The target is a bacterial metalloregulator, a transcription factor of the ArsR/SmtB family.

Target sequence: MQEIARFHKLLSDEARLRILWLLFNRRELCVCDITAVLGITQSKASRHLAALRVAGLVRDRRAGTWMYYGLEKPVEPGPRAALAALKNQLARDPEAGALLARLEGCRGGAAGTLACAPGTAARRPATRKDRT

Starting minibinder: MKAIKRKFLRMSPMERTFYVLYLDSAGDRRERAGAGGSEEDAEIREAYRRIRRMKDALPDDASDAEYQAAIDAFIEGL

The predicted pose of the binder on its target:
Amino acid sequence: MQEIARFHKLLSDEARLRILWLLFNRRELCVCDITAVLGITQSKASRHLAALRVAGLVRDRRAGTWMYYGLEKPVEPGPRAALAALKNQLARDPEAGALLARLEGCRGGAAGTLACAPGTAARRPATRKDRT
Amino acid sequence: MKAIKRKFLRMSPMERTFYVLYLDSAGDRRERAGAGGSEEDAEIREAYRRIRRMKDALPDDASDAEYQAAIDAFIEGL
């Protein structure tokens, strides 16, 4: 009973729902993508990501100086089915398209997309420093 | 704690915020594993505990500038 309650309590936060929606639609995100799209502070994003990681819904990965976050699919069938149902609910939410459009704007815009370039790692300019 | 502080001192402000995210994750993993490990593990766990205290002391509406200042104070106290 406690684990089920914790899972639903986690999902009762609008910012965490928005983060999950972005992660359903992008393999990995940098924290800067999340702050830019949601319009929240770095400290708030940090706390939400930590809560999602502790619950086993998000994994993190360090690459150089960057931290990336991706969705972690639960092993157990119950939580996995609940997550799939959540994705379907979020897809019908009036904000769903606007959030993805904002995420696309972050990738393409210099105006306030700070480190969004790491979220597009394939577009990171090659550096000659590694050749010496 | 010297090793972690030396790493921070070579970092830009942006790098410091990402390293804090890493230490928070790495410390959480070590706490959940329950292992008392190497000296490195102990340093990461201590940094993790201090990061948690720093975050608990921040207002819910802390600006990015206030967050950076809190990180800098955390580093100074290492």

Every structure and outcome here is a computed prediction, not a laboratory measurement.

How does binding shift, if at all, with the binder mutation L58D?

Prediction: It shifts sharply downward. Loop residue L58 has no stable contact with the target, yet with aspartate there the binder cannot be reliably placed. The leucine may support the binder's own fold. The starting design remains the current lead.

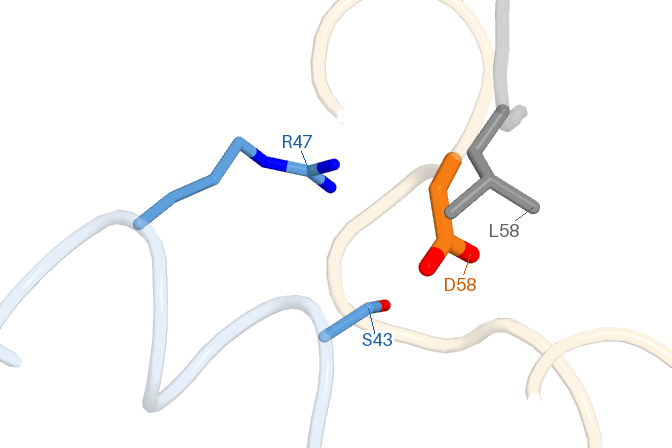
L58D is overlaid on the earlier pose near target S43 and R47, with the old side chain gray, the new one orange and target residues blue. In every panel, a dashed line is a polar contact in that particular model; the description keeps to bonds found in a majority of the models.

Does D60H help or hurt binding?

Prediction: Neither. This binder loop position makes no lasting target contact as aspartate or histidine. Binder S25 gains a hydrogen bond to the backbone of target G56, to no clear benefit, and the mutation is dropped.

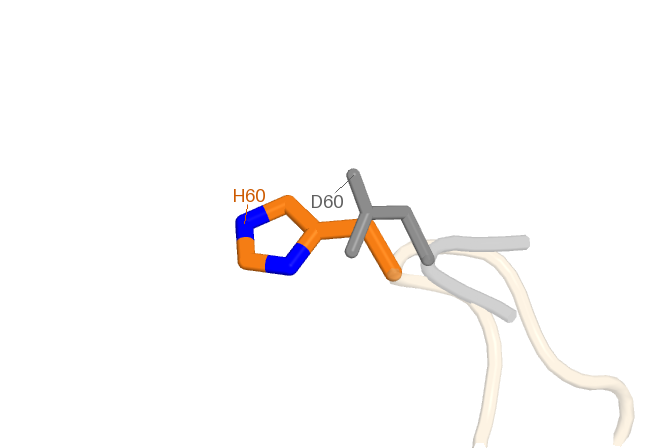
D60H is shown in the mutant's pose, with no target residue close enough to draw.

In what direction, if any, would K55F move binding?

Prediction: Steeply downward. K55, in the binder's third helix, has no consistent target partner, and the mutant has no dependable binding pose. The contacts do not explain the loss.

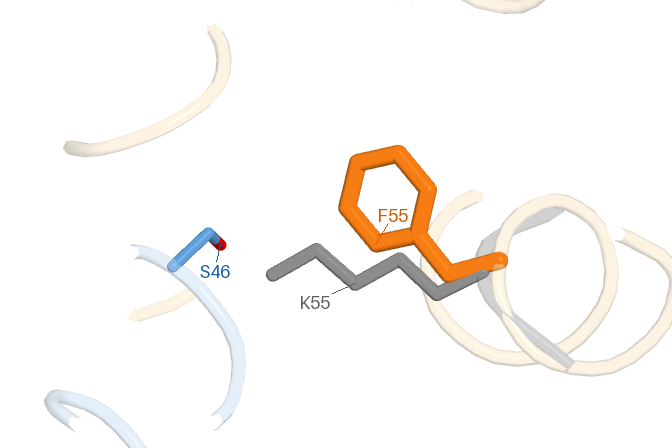
K55F is overlaid on the earlier pose near target S46.

Quick question: does L58K make the binder bind better?

Prediction: No, it binds far worse. The leucine has no firm target contact to lose, but lysine leaves the binder's placement uncertain. Both charges now fare badly here, suggesting that the loop needs a hydrophobic side chain.

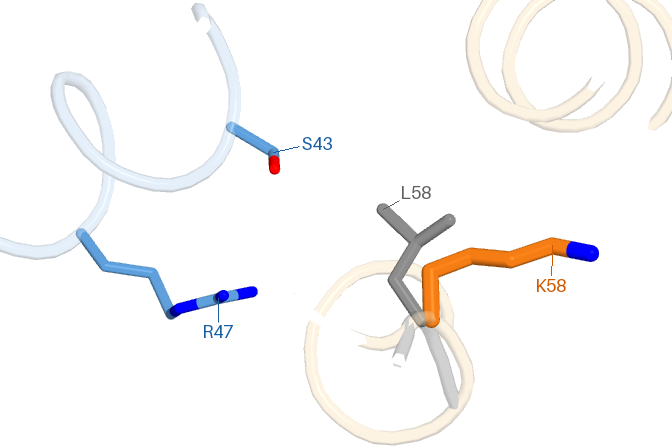
L58K is overlaid on the earlier pose near target S43 and R47.

Frankly, is F18S bad news for binding?

Prediction: No, good news: binding rises. In the binder's second helix, F18 has no steady hold on the target, whereas serine rests against target W66 and hydrogen-bonds to the backbone of M67. The pose shifts, bringing binder M11 against target T65 and binder M14 against target C32, while binder E15 gains a hydrogen bond to T65. A small polar side chain probably lets the helix settle closer to this target strand than a bulky ring does. This mutant becomes the current lead.

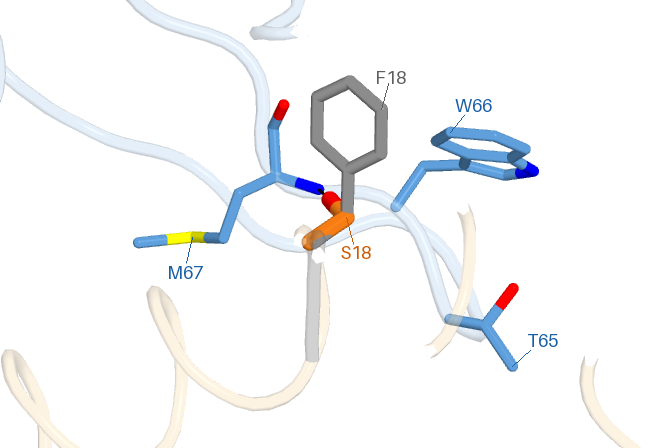
F18S is shown in the mutant's pose with target T65, W66 and M67.

Is L58M expected to enhance or reduce affinity?

Prediction: It is expected to do neither. In the current lead's new pose, the backbone of binder L58 hydrogen-bonds to target R47, while methionine only grazes target S43. Tolerance of methionine fits a hydrophobic preference, although the charged mutants come from a different lead. Leucine stays.

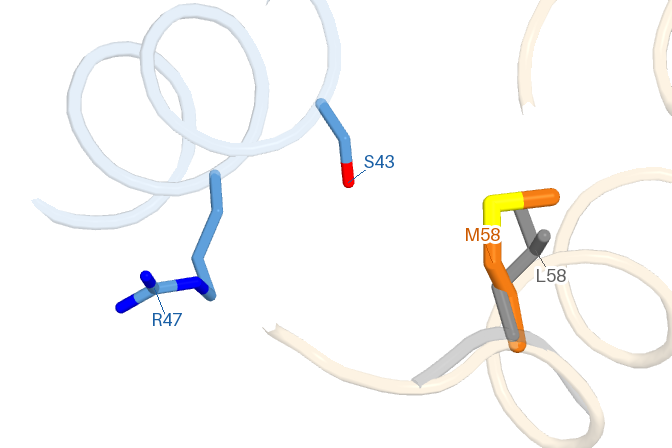
L58M is shown with target S43 and R47.

How, if at all, does Q68Y shift binding?

Prediction: It shifts downward. Q68, in the binder's fourth helix, hydrogen-bonds to target Q42, which tyrosine merely brushes. New packing between binder L21 and target M67 apparently cannot make up for the lost bond.

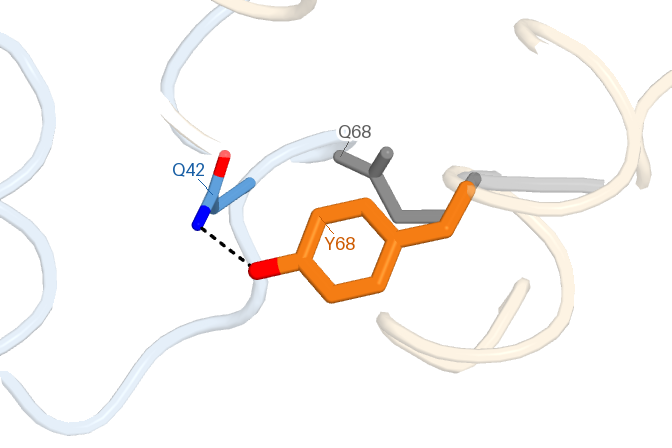
Q68Y is shown with target Q42.

Would A26L hurt or help binding?

Prediction: It hurts badly. Neither alanine nor leucine at this position in the second helix keeps contact with the target, so the interface offers no explanation. The larger side chain may crowd the binder's own fold.

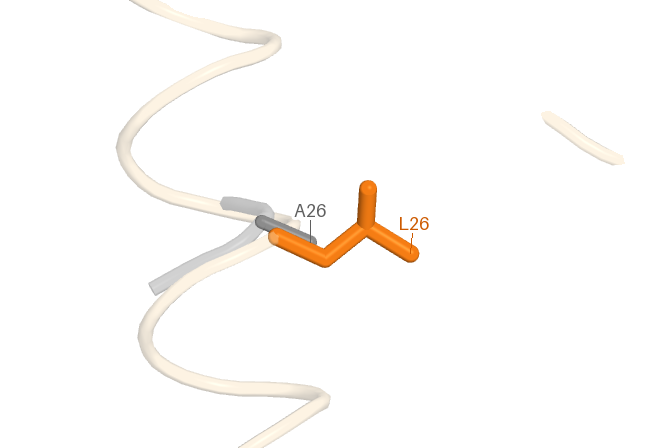
A26L is shown with no target residue close enough to draw.

Which way, if any, would E15Y move binding?

Prediction: Far downward. E15, in the second helix, hydrogen-bonds to target T65 and lies against T65 and W66. With tyrosine, no trustworthy pose emerges. A rigid ring probably cannot reproduce the glutamate's fit against this target loop.

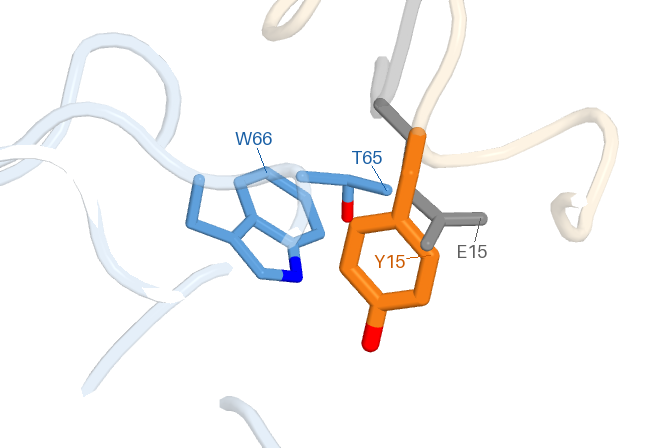
E15Y is overlaid on the earlier pose near target T65 and W66.

Quick question: does T17Y improve binding?

Prediction: Yes, binding goes up. T17, also in the second helix, hydrogen-bonds to target Q42. Tyrosine packs against target V31 and Q42 and hydrogen-bonds to the backbones of Q42 and S46. Elsewhere, binder S18 bonds to the backbone of target T65, binder Y19 meets target R62, and binder S25 hydrogen-bonds to target R53. The benefit may come from both the added packing and these neighboring contacts. T17Y joins F18S in the current lead.

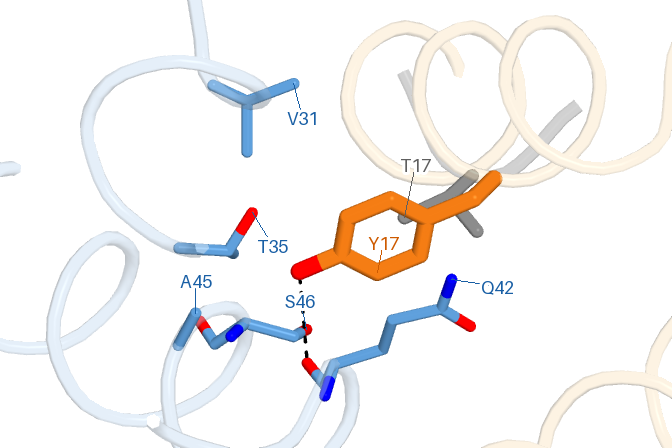
T17Y is shown with target V31, T35, Q42, A45 and S46.

Honestly, is G27L bad news for binding?

Prediction: Yes, binding suffers greatly. Neither residue at this second-helix position engages the target, but two hydrogen bonds disappear: binder S25 to target R53, and binder K55 to target S46. As at position 26, extra bulk may disturb how the binder's helices pack.

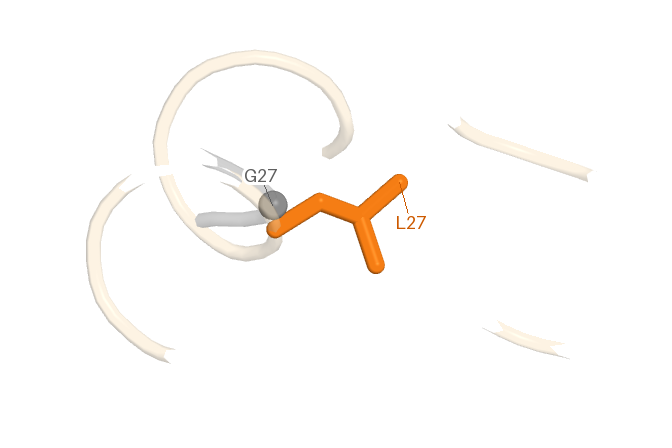
G27L is shown with no target residue close enough to draw.

Is A62M expected to be affinity-enhancing or affinity-reducing?

Prediction: It is expected to be reducing. Binder loop residue A62 lightly touches target T41 and S43, while methionine hydrogen-bonds to S43 through its backbone. The backbone of binder D60 gains a bond to target R47, and binder D61 reaches target T41 and K44, but binder Q68 stops packing against target Q42. That loss may outweigh the gains, though the contacts do not settle it.

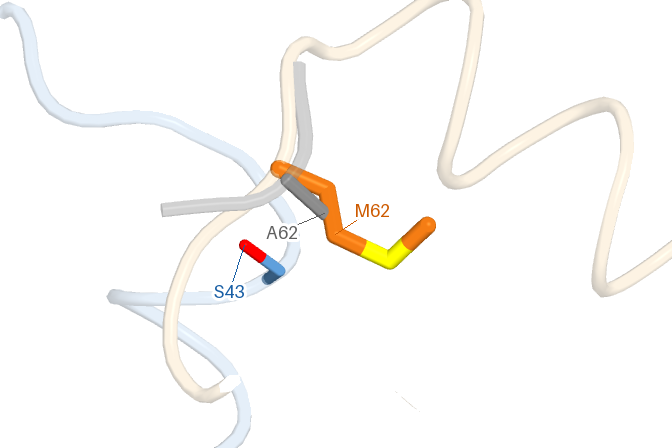
A62M is shown with target S43.

What shift in binding, if any, comes with E15R?

Prediction: A large downward one. Arginine still rests against target W66 but loses the glutamate's hydrogen bond and packing with T65. Binder K7 now sits near target R62, pairing two positive charges, and binder Y19 and S25 lose their contacts with target R62 and R53, respectively. Together with E15Y, this suggests that position 15 needs the glutamate's size and ability to accept a hydrogen bond.

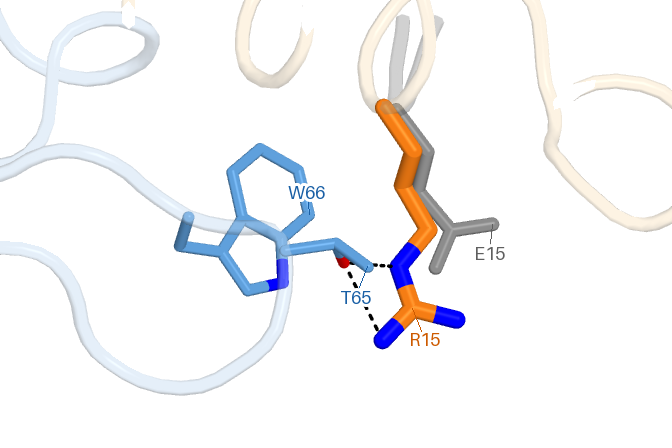
E15R is shown with target T65 and W66.

Does Y17H help binding or hurt it?

Prediction: Neither. Histidine stays against target Q42 but gives up V31 and both backbone hydrogen bonds. Binder D64 gains packing with target T41, while binder D60 loses its salt bridge to target R47 and binder Q68 its packing with Q42. The tyrosine's hydrogen bonds therefore seem dispensable, but the current lead is unchanged.

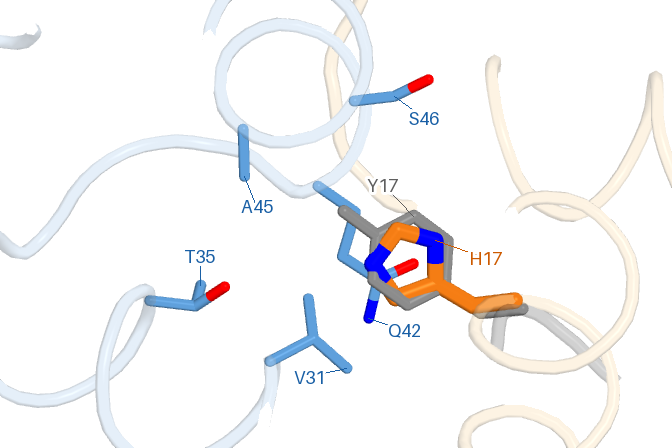
Y17H is shown with target V31, T35, Q42, A45 and S46.

In what direction, if any, does Y17V move binding?

Prediction: Upward. Valine keeps the packing against target V31 and Q42 without the tyrosine's hydrogen bonds. Binder M14 now meets target Q42, binder L21 meets target Y69, and binder D24 forms a salt bridge with target R53. The extra contacts that binder S18, Y19 and S25 gain with T17Y are lost. Valine is close to threonine in shape but lacks its hydroxyl, so a compact nonpolar group may seat the helix better than a polar one or a ring. This mutant becomes the current lead.

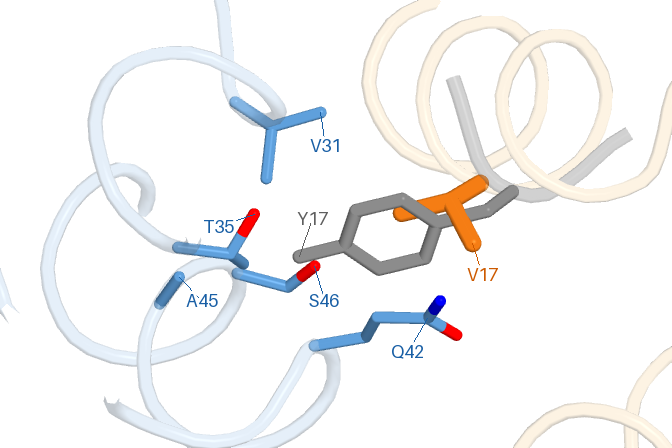
Y17V is shown with target V31, T35, Q42, A45 and S46.

Quick question: does D60L make binding stronger?

Prediction: No, it makes it much weaker. In the current lead, binder loop residue D60 forms a salt bridge with target R47. Leucine cannot do so, and the mutant has no reliable pose. The bridge may be only part of the reason, since Y17H loses it harmlessly. As the starting design tolerates histidine here, this spot may simply need to stay polar.

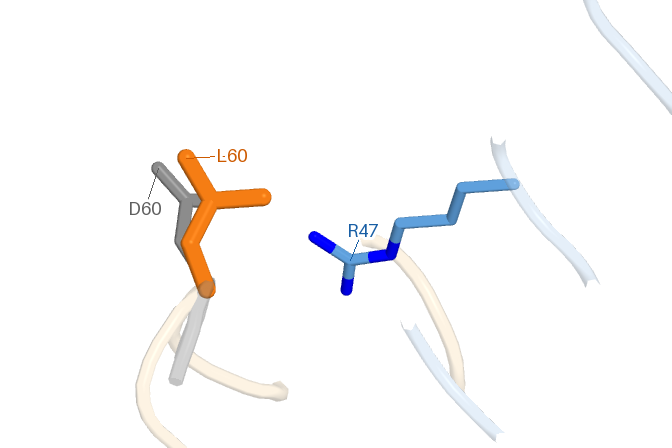
D60L is overlaid on the earlier pose near target R47.

Which design comes out best overall?

It carries F18S and T17V, the latter reached by way of tyrosine. It is predicted to bind far better than the start, with a confidently modelled interface.

Final sequence: MKAIKRKFLRMSPMERVSYVLYLDSAGDRRERAGAGGSEEDAEIREAYRRIRRMKDALPDDASDAEYQAAIDAFIEGL

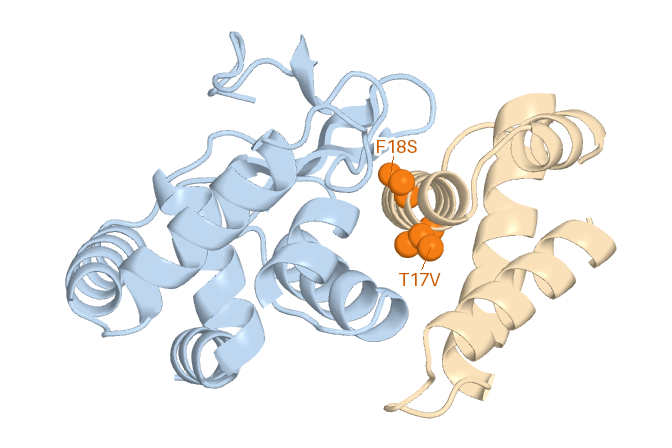
The final complex shows the target in pale blue, the binder in pale orange and the side chains changed by T17V and F18S as orange spheres.

What does this target want from a binder?

The predictions favor an interface carried mainly by the binder's second helix. It needs a small polar residue at 18 to reach the backbone of target M67, a compact hydrophobic one at 17 against target V31 and Q42, and glutamate at 15 for target T65. Binder M14, L21 and Y22 add packing, binder D24 and D28 pair with target R53, and binder R29 pairs with target D60, though no mutation tests these positions. Beyond that helix, the predictions favor aspartate at binder position 60 for target R47 and glutamine at 68 for target Q42.

They disfavor aromatic rings at binder positions 15, 18, 55 and 68, arginine at 15, either charge at 58, leucine at 60 and added bulk at 26, 27 or 62. Even positions that scarcely meet the target can be costly to change.